# Substitutions in a minibinder against holo-[acyl-carrier-protein] synthase

The target is holo-[acyl-carrier-protein] synthase from Pseudomonadota.

Target sequence: MTILGIGTDIVEIARLAATLQRHPKRFPERILHPNELERFASQANPIAWLAKRFATKEALAKALGTGIGKEVRLQEIETTHDPRGKPLLQLHGVTLTTATAMGVTSCQLSVADERTHALAFVILVGI

Starting binder: MLILRYDPERGIVSIVVRDEDGGEIIYEIEADIDELTEEQAYEILDIIWEYGDDDDDEIDAVEWRLLRKLR

The two are predicted to dock like this:
Amino acid sequence: MTILGIGTDIVEIARLAATLQRHPKRFPERILHPNELERFASQANPIAWLAKRFATKEALAKALGTGIGKEVRLQEIETTHDPRGKPLLQLHGVTLTTATAMGVTSCQLSVADERTHALAFVILVGI
Amino acid sequence: MLILRYDPERGIVSIVVRDEDGGEIIYEIEADIDELTEEQAYEILDIIWEYGDDDDDEIDAVEWRLLRKLR
């Protein structure tokens, strides 16, 4: 078992809220996986929820070391949950291909939020 | 129609937007992303999201860089 990368990100919720207020439809559409976008529509506290997703996607991109672009795409980084509600990372499309080429076999995720900030921590694991 | 070029090493973005028939320039900028004000960053993001192609890697990179600046 080898740690191939680590990434963390912290997001100020108020600043993300300003972006969402300016672009309430386009901003979620540009950063969320379709499954996440569907769940976003039903969130009671959508700003904090979105902030956690934004932090997760940035933390994953940092762990991969490539940045966002042709090799890693925001919408292809999905947070899902196990039956107990533990957050899980699922990669899709080009982003999955990139991670697989690096030897990643597992992505570990921890997410936290407070009233003002959201934090995500990602560890990439290989054989 | 939007044409965007991005030099990630220098942080320079160049954007030209032409009208529907590709004739008259209706928006044009060349800038260092790191030197933008927040207002300028929002302006470019507005342009990208109104005129930009959803399947363009350079647009995606600039979009993310701007979103990181604004968070």

All structures and binding outcomes here are computed predictions; none was measured.

## 1. D46E+D57Q

D46E+D57Q is predicted to bind about as well as the starting design, which remains the incumbent. On the binder's first helix, Glu46 preserves the salt bridge to target Arg22 and hydrogen bond to His23. On the second, Gln57 trades a salt bridge with target Arg73 for a hydrogen bond to the Lys70 backbone.

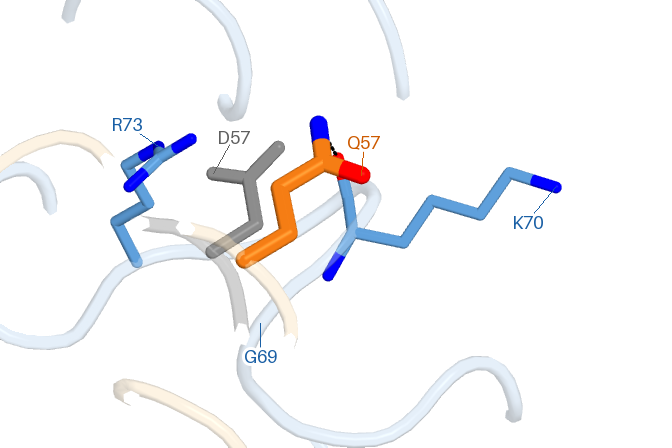
D57Q, with the old side chain gray, the new one orange, and target Gly69, Lys70 and Arg73 blue. Only one of the repeated predictions is pictured each time, with dashes for its possible hydrogen bonds; some don't hold up in repeat predictions, and the text doesn't count them.

## 2. Y42L

Y42L leaves predicted affinity essentially unchanged and is not kept. Leucine still rests against target Arg22 but gives up tyrosine's packing and hydrogen bond with Thr19, suggesting that these first-helix contacts with Thr19 are dispensable.

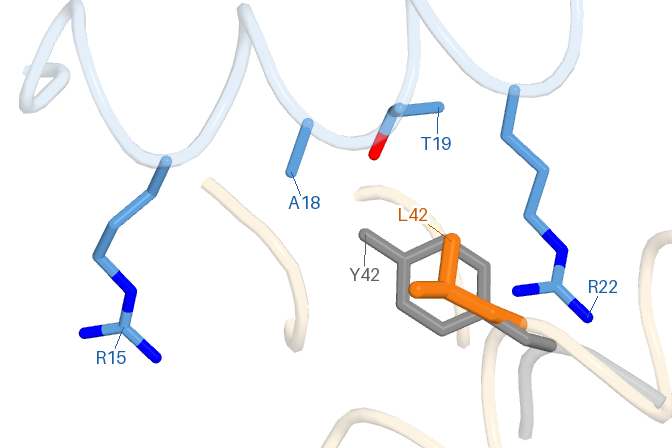
Y42L beside target Thr19 and Arg22.

## 3. R71S

With R71S, predicted affinity increases, and this design becomes the incumbent. The binder's terminal arginine forms a salt bridge with target Asp9 and hydrogen bonds with Ile10 and Arg15, but lies near the positive Lys62. Serine retains only the contact with target Phe54. Relief from charge repulsion or bulk may outweigh the lost bonds.

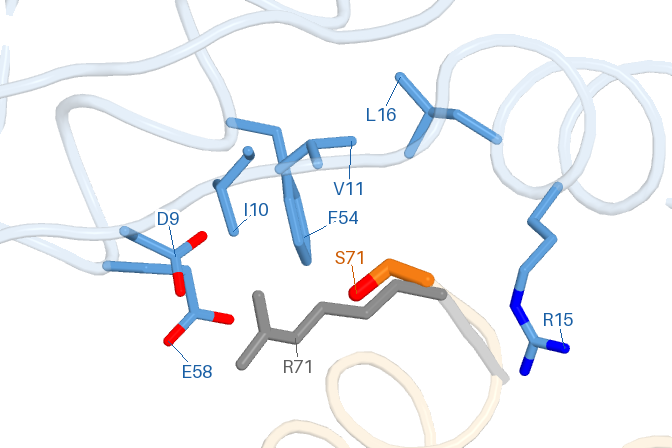
R71S among target Asp9, Ile10, Arg15 and Phe54.

## 4. S71D

S71D comes out behind in the prediction, so Ser71 stays. Serine touches target Phe54, whereas the aspartate design cannot be placed reliably on the target. Repulsion from the nearby target Asp9, Glu12 and Glu58 is a possible cause.

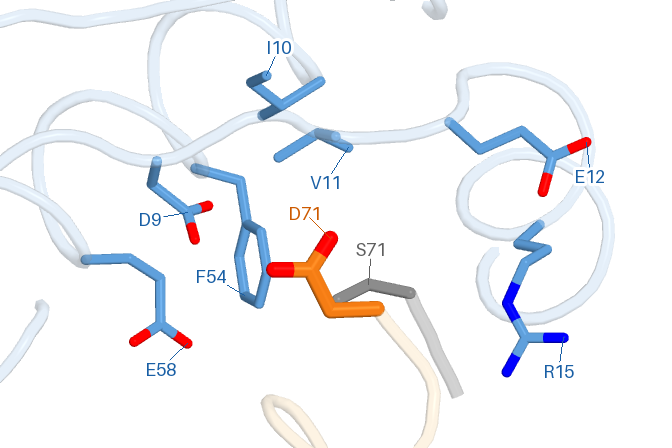
S71D with target Asp9, Glu12, Phe54 and Glu58.

## 5. E39Q

E39Q scores level with the incumbent and is set aside. The binder's first helix loses a salt bridge to target Arg22, and binder Asp57 loses its bridge to target Arg73. Neither pairing appears essential.

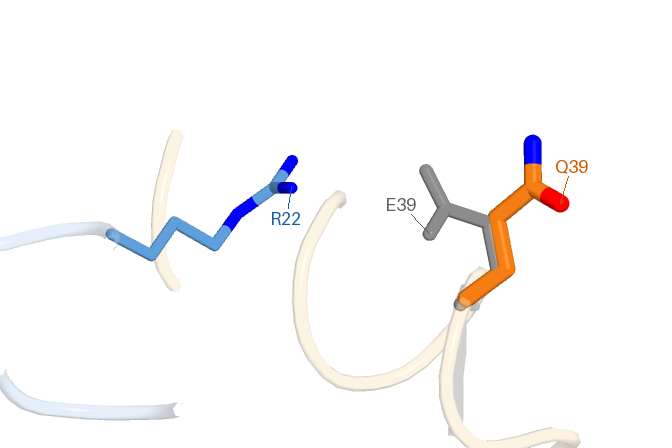
E39Q next to target Arg22.

## 6. E39L+L67F

The E39L+L67F design is predicted to bind worse and is dropped. It replaces Glu39, which pairs with target Arg22, and second-helix Leu67, which nestles against target Phe27 and Phe54. No dependable binding arrangement emerges. Crowding by the larger ring is plausible, but the two substitutions cannot be separated.

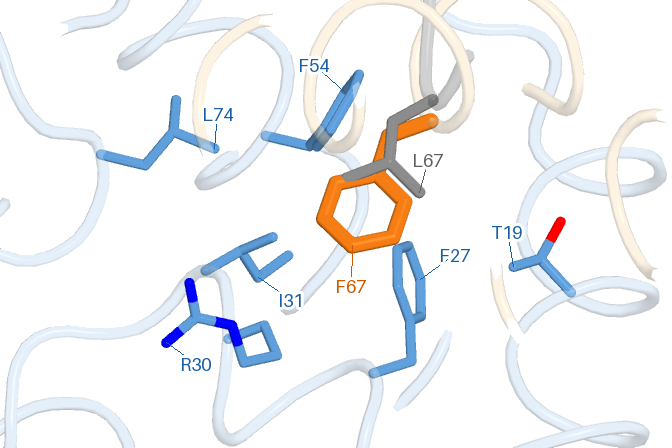
L67F amid target Phe27, Ile31 and Phe54.

## 7. W49Y

W49Y scores above the incumbent and takes its place. Like tryptophan, this first-helix tyrosine lies against target His23, Arg26, Phe27 and Arg30. Its backbone also hydrogen-bonds to target Arg26, a bond present at the start but absent from the previous incumbent. The smaller ring may fit more comfortably, although such similar contacts do not clearly explain the gain.

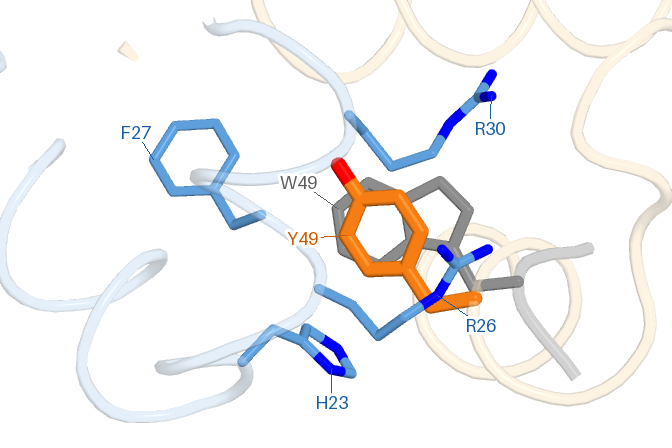
W49Y against target His23, Arg26, Phe27 and Arg30.

## 8. S71W

Predicted affinity decreases sharply with S71W, and serine is retained. Tryptophan reaches beyond serine's partners, target Arg15 and Phe54, to Val11, Leu16, Thr19 and Phe27. Meanwhile, binder Lys69 loses its backbone hydrogen bond to target Arg15, and binder Asp57 its salt bridge to target Arg73. Despite touching more surface, a bulky terminus may disturb how the helix sits.

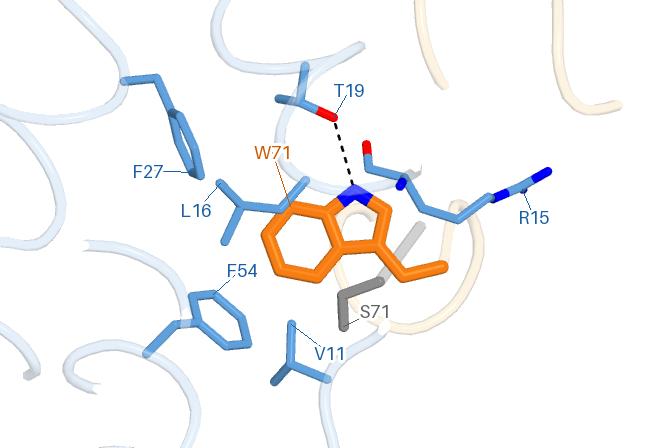
S71W with target Val11, Arg15, Leu16, Thr19, Phe27 and Phe54.

## 9. R68Y

R68Y makes no appreciable difference to predicted binding, so the incumbent stands. Both side chains extend from the second helix to target Glu58, and tyrosine replaces a like-charge encounter with target Lys62 with a hydrogen bond. Losing a positive charge near the target's acidic residues may offset that benefit.

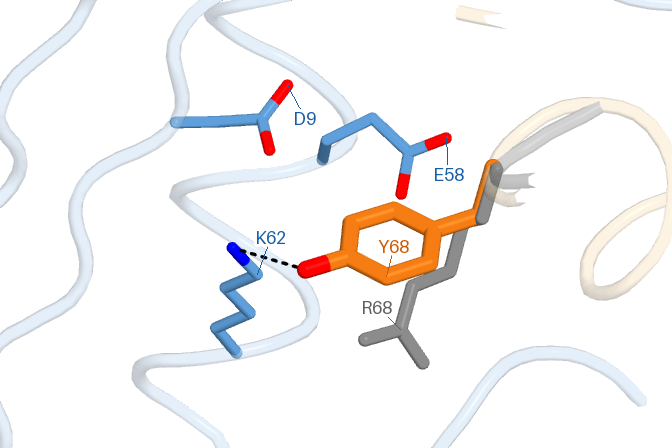
R68Y near target Asp9, Glu58 and Lys62.

## 10. D55Q+L67W

D55Q+L67W scores far below the incumbent and is discarded. The modelled complex is too uncertain to supply new contacts. In the incumbent, loop residue Asp55 only grazes target Arg73, while Leu67 sits against target Phe27 and Phe54. Excess bulk at binder position 67 is again a suspect, though D55Q could contribute.

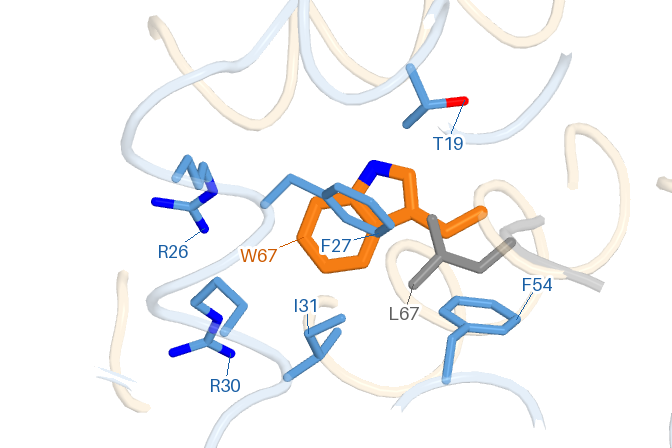
L67W among target Phe27, Arg30, Ile31 and Phe54.

## 11. L67Y

L67Y is predicted to bind much worse, and Leu67 stays. Tyrosine keeps contact with target Phe27 but leaves Phe54, instead meeting Thr19 and Arg30 and hydrogen-bonding to His23. Binder Tyr42, Asp46 and Tyr49 each lose some packing. This single substitution supports the inference that an aromatic ring fits poorly here and unsettles the neighboring helix.

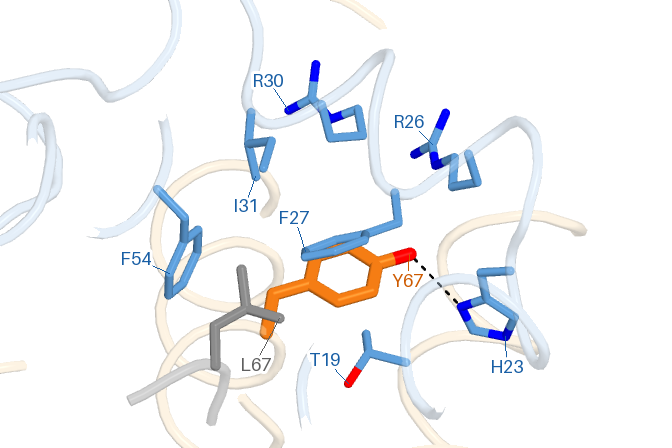
L67Y with target Thr19, His23, Phe27, Arg30 and Phe54.

## 12. Y49Q

Y49Q comes out far behind in the prediction and is not carried forward. Without the ring that covers target His23, Arg26, Phe27 and Arg30, the binder finds no convincing placement. Both tryptophan and tyrosine cover this patch, so it probably needs a flat aromatic face, which flexible, polar glutamine lacks.

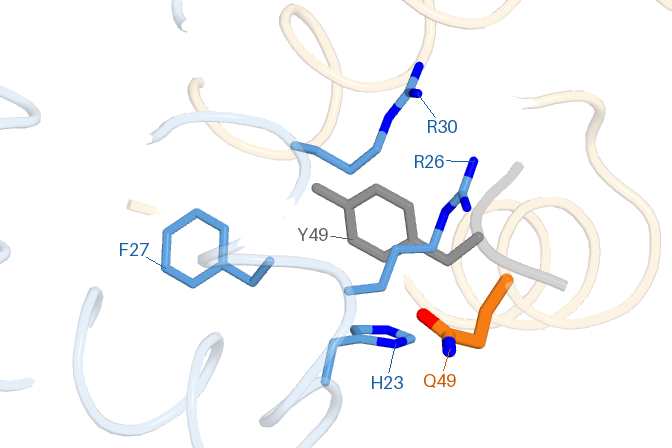
Y49Q beside target His23, Arg26, Phe27 and Arg30.

## 13. S71T

S71T roughly ties with the incumbent in the prediction, leaving serine in place. Threonine only brushes the target, without serine's backbone hydrogen bond to target Arg15 or firm contact with Phe54. A small, neutral side chain seems to matter more here than either interaction.

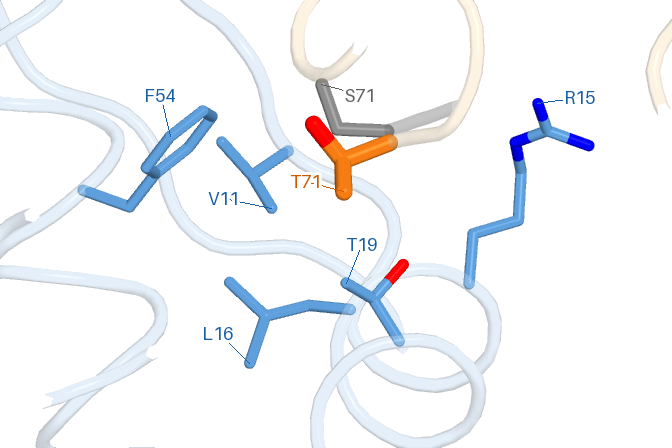
S71T near target Val11, Arg15 and Phe54.

## 14. D57P+R68K

D57P+R68K is predicted to bind better and becomes the incumbent. Pro57 gives up the salt bridge to target Arg73 and lies against the target loop at Gly69 and Lys70. Near the start of a helix, proline can help fix the backbone's shape. Lys68 keeps contact with target Glu58, adds a salt bridge to Asp9 and packing with Phe54, and avoids arginine's close approach to Lys62. Either substitution, or both, could account for the gain.

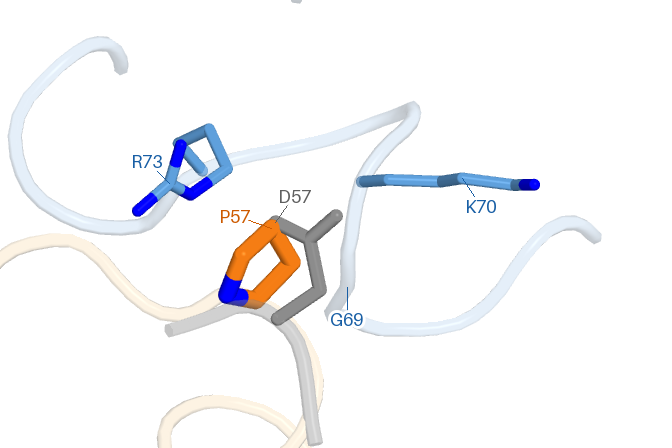
D57P alongside target Gly69, Lys70 and Arg73.

## 15. Y42H+E63L

Predicted affinity holds steady with Y42H+E63L, and neither substitution is kept. His42 still touches target Thr19 and Arg22, but its hydrogen bonding moves from Thr19 to His23. On the second helix, Leu63 stays against target Arg30 without glutamate's salt bridge. The effects may both be small, or they may cancel.

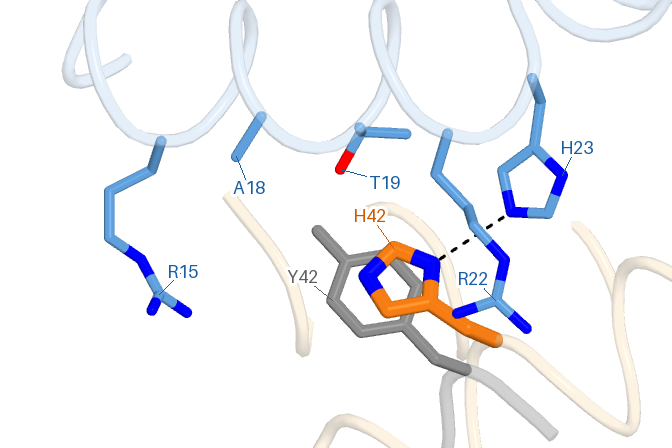
Y42H with target Thr19, Arg22 and His23.

## 16. A61E

The A61E design scores about the same as the incumbent, so alanine remains. Both side chains make only glancing contact with target Ile68, suggesting that this second-helix position is peripheral.

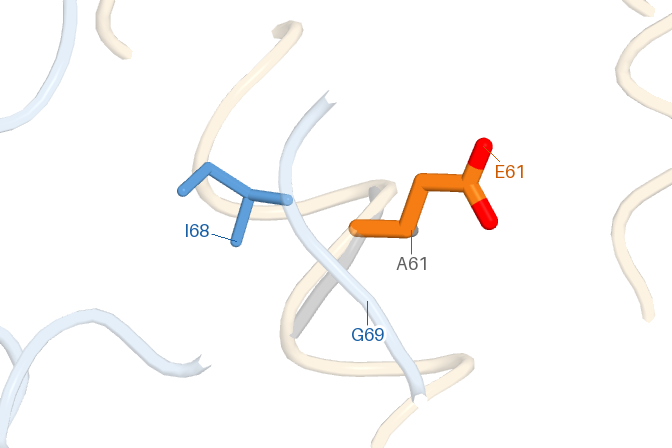
A61E near target Ile68 and Gly69.

## 17. I33L+E63H

For I33L+E63H, predicted affinity decreases, and the pair is rejected. Binder loop position 33 has no persistent target contact before or after. His63 touches target Arg30 but loses the salt bridge, while binder Asp54 loses its backbone hydrogen bond to that arginine. Design 15 gave up the same bridge without a net penalty, so that loss alone is an incomplete explanation, and I33L may have an effect within the binder.

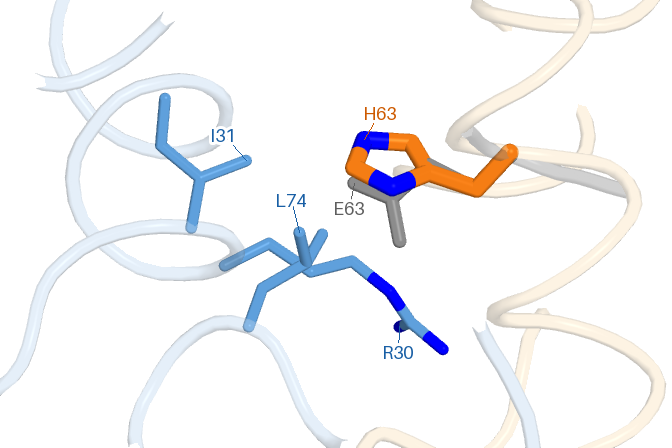
E63H beside target Arg30, Ile31 and Leu74.

## The final design and what the target favors

The best overall is design 14, which carries W49Y+D57P+R68K+R71S and is predicted to bind far better than the start, with a confidently modelled interface.

Final binder: MLILRYDPERGIVSIVVRDEDGGEIIYEIEADIDELTEEQAYEILDIIYEYGDDDDPEIDAVEWRLLKKLS

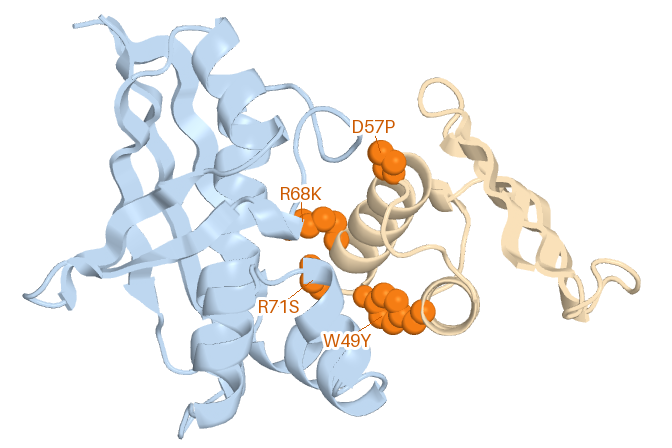
The final complex, with the target pale blue, the binder pale orange and the side chains that differ from the start as orange spheres.

The predictions favor a closely fitted hydrophobic center. Binder position 49 calls for an aromatic ring, preferably tyrosine, against target His23, Arg26, Phe27 and Arg30, and position 67 for leucine against target Phe27 and Phe54. Binder Trp64, never varied, contacts target Phe54, Glu58, Ile68 and Leu74.

Around this center, binder Glu38, Asp46, Asp54, Asp55, Asp60 and Glu63 pair with the target's arginines, although no single bridge is shown to be essential. Proline at binder position 57 and lysine at 68 are favored together, and position 71 does best with small, neutral serine or threonine. Binder positions 39, 42 and 61 tolerate some change.

The predictions argue against an aromatic ring at 67, loss of the ring at 49, and a bulky or charged side chain at 71, even where the substitution adds contacts.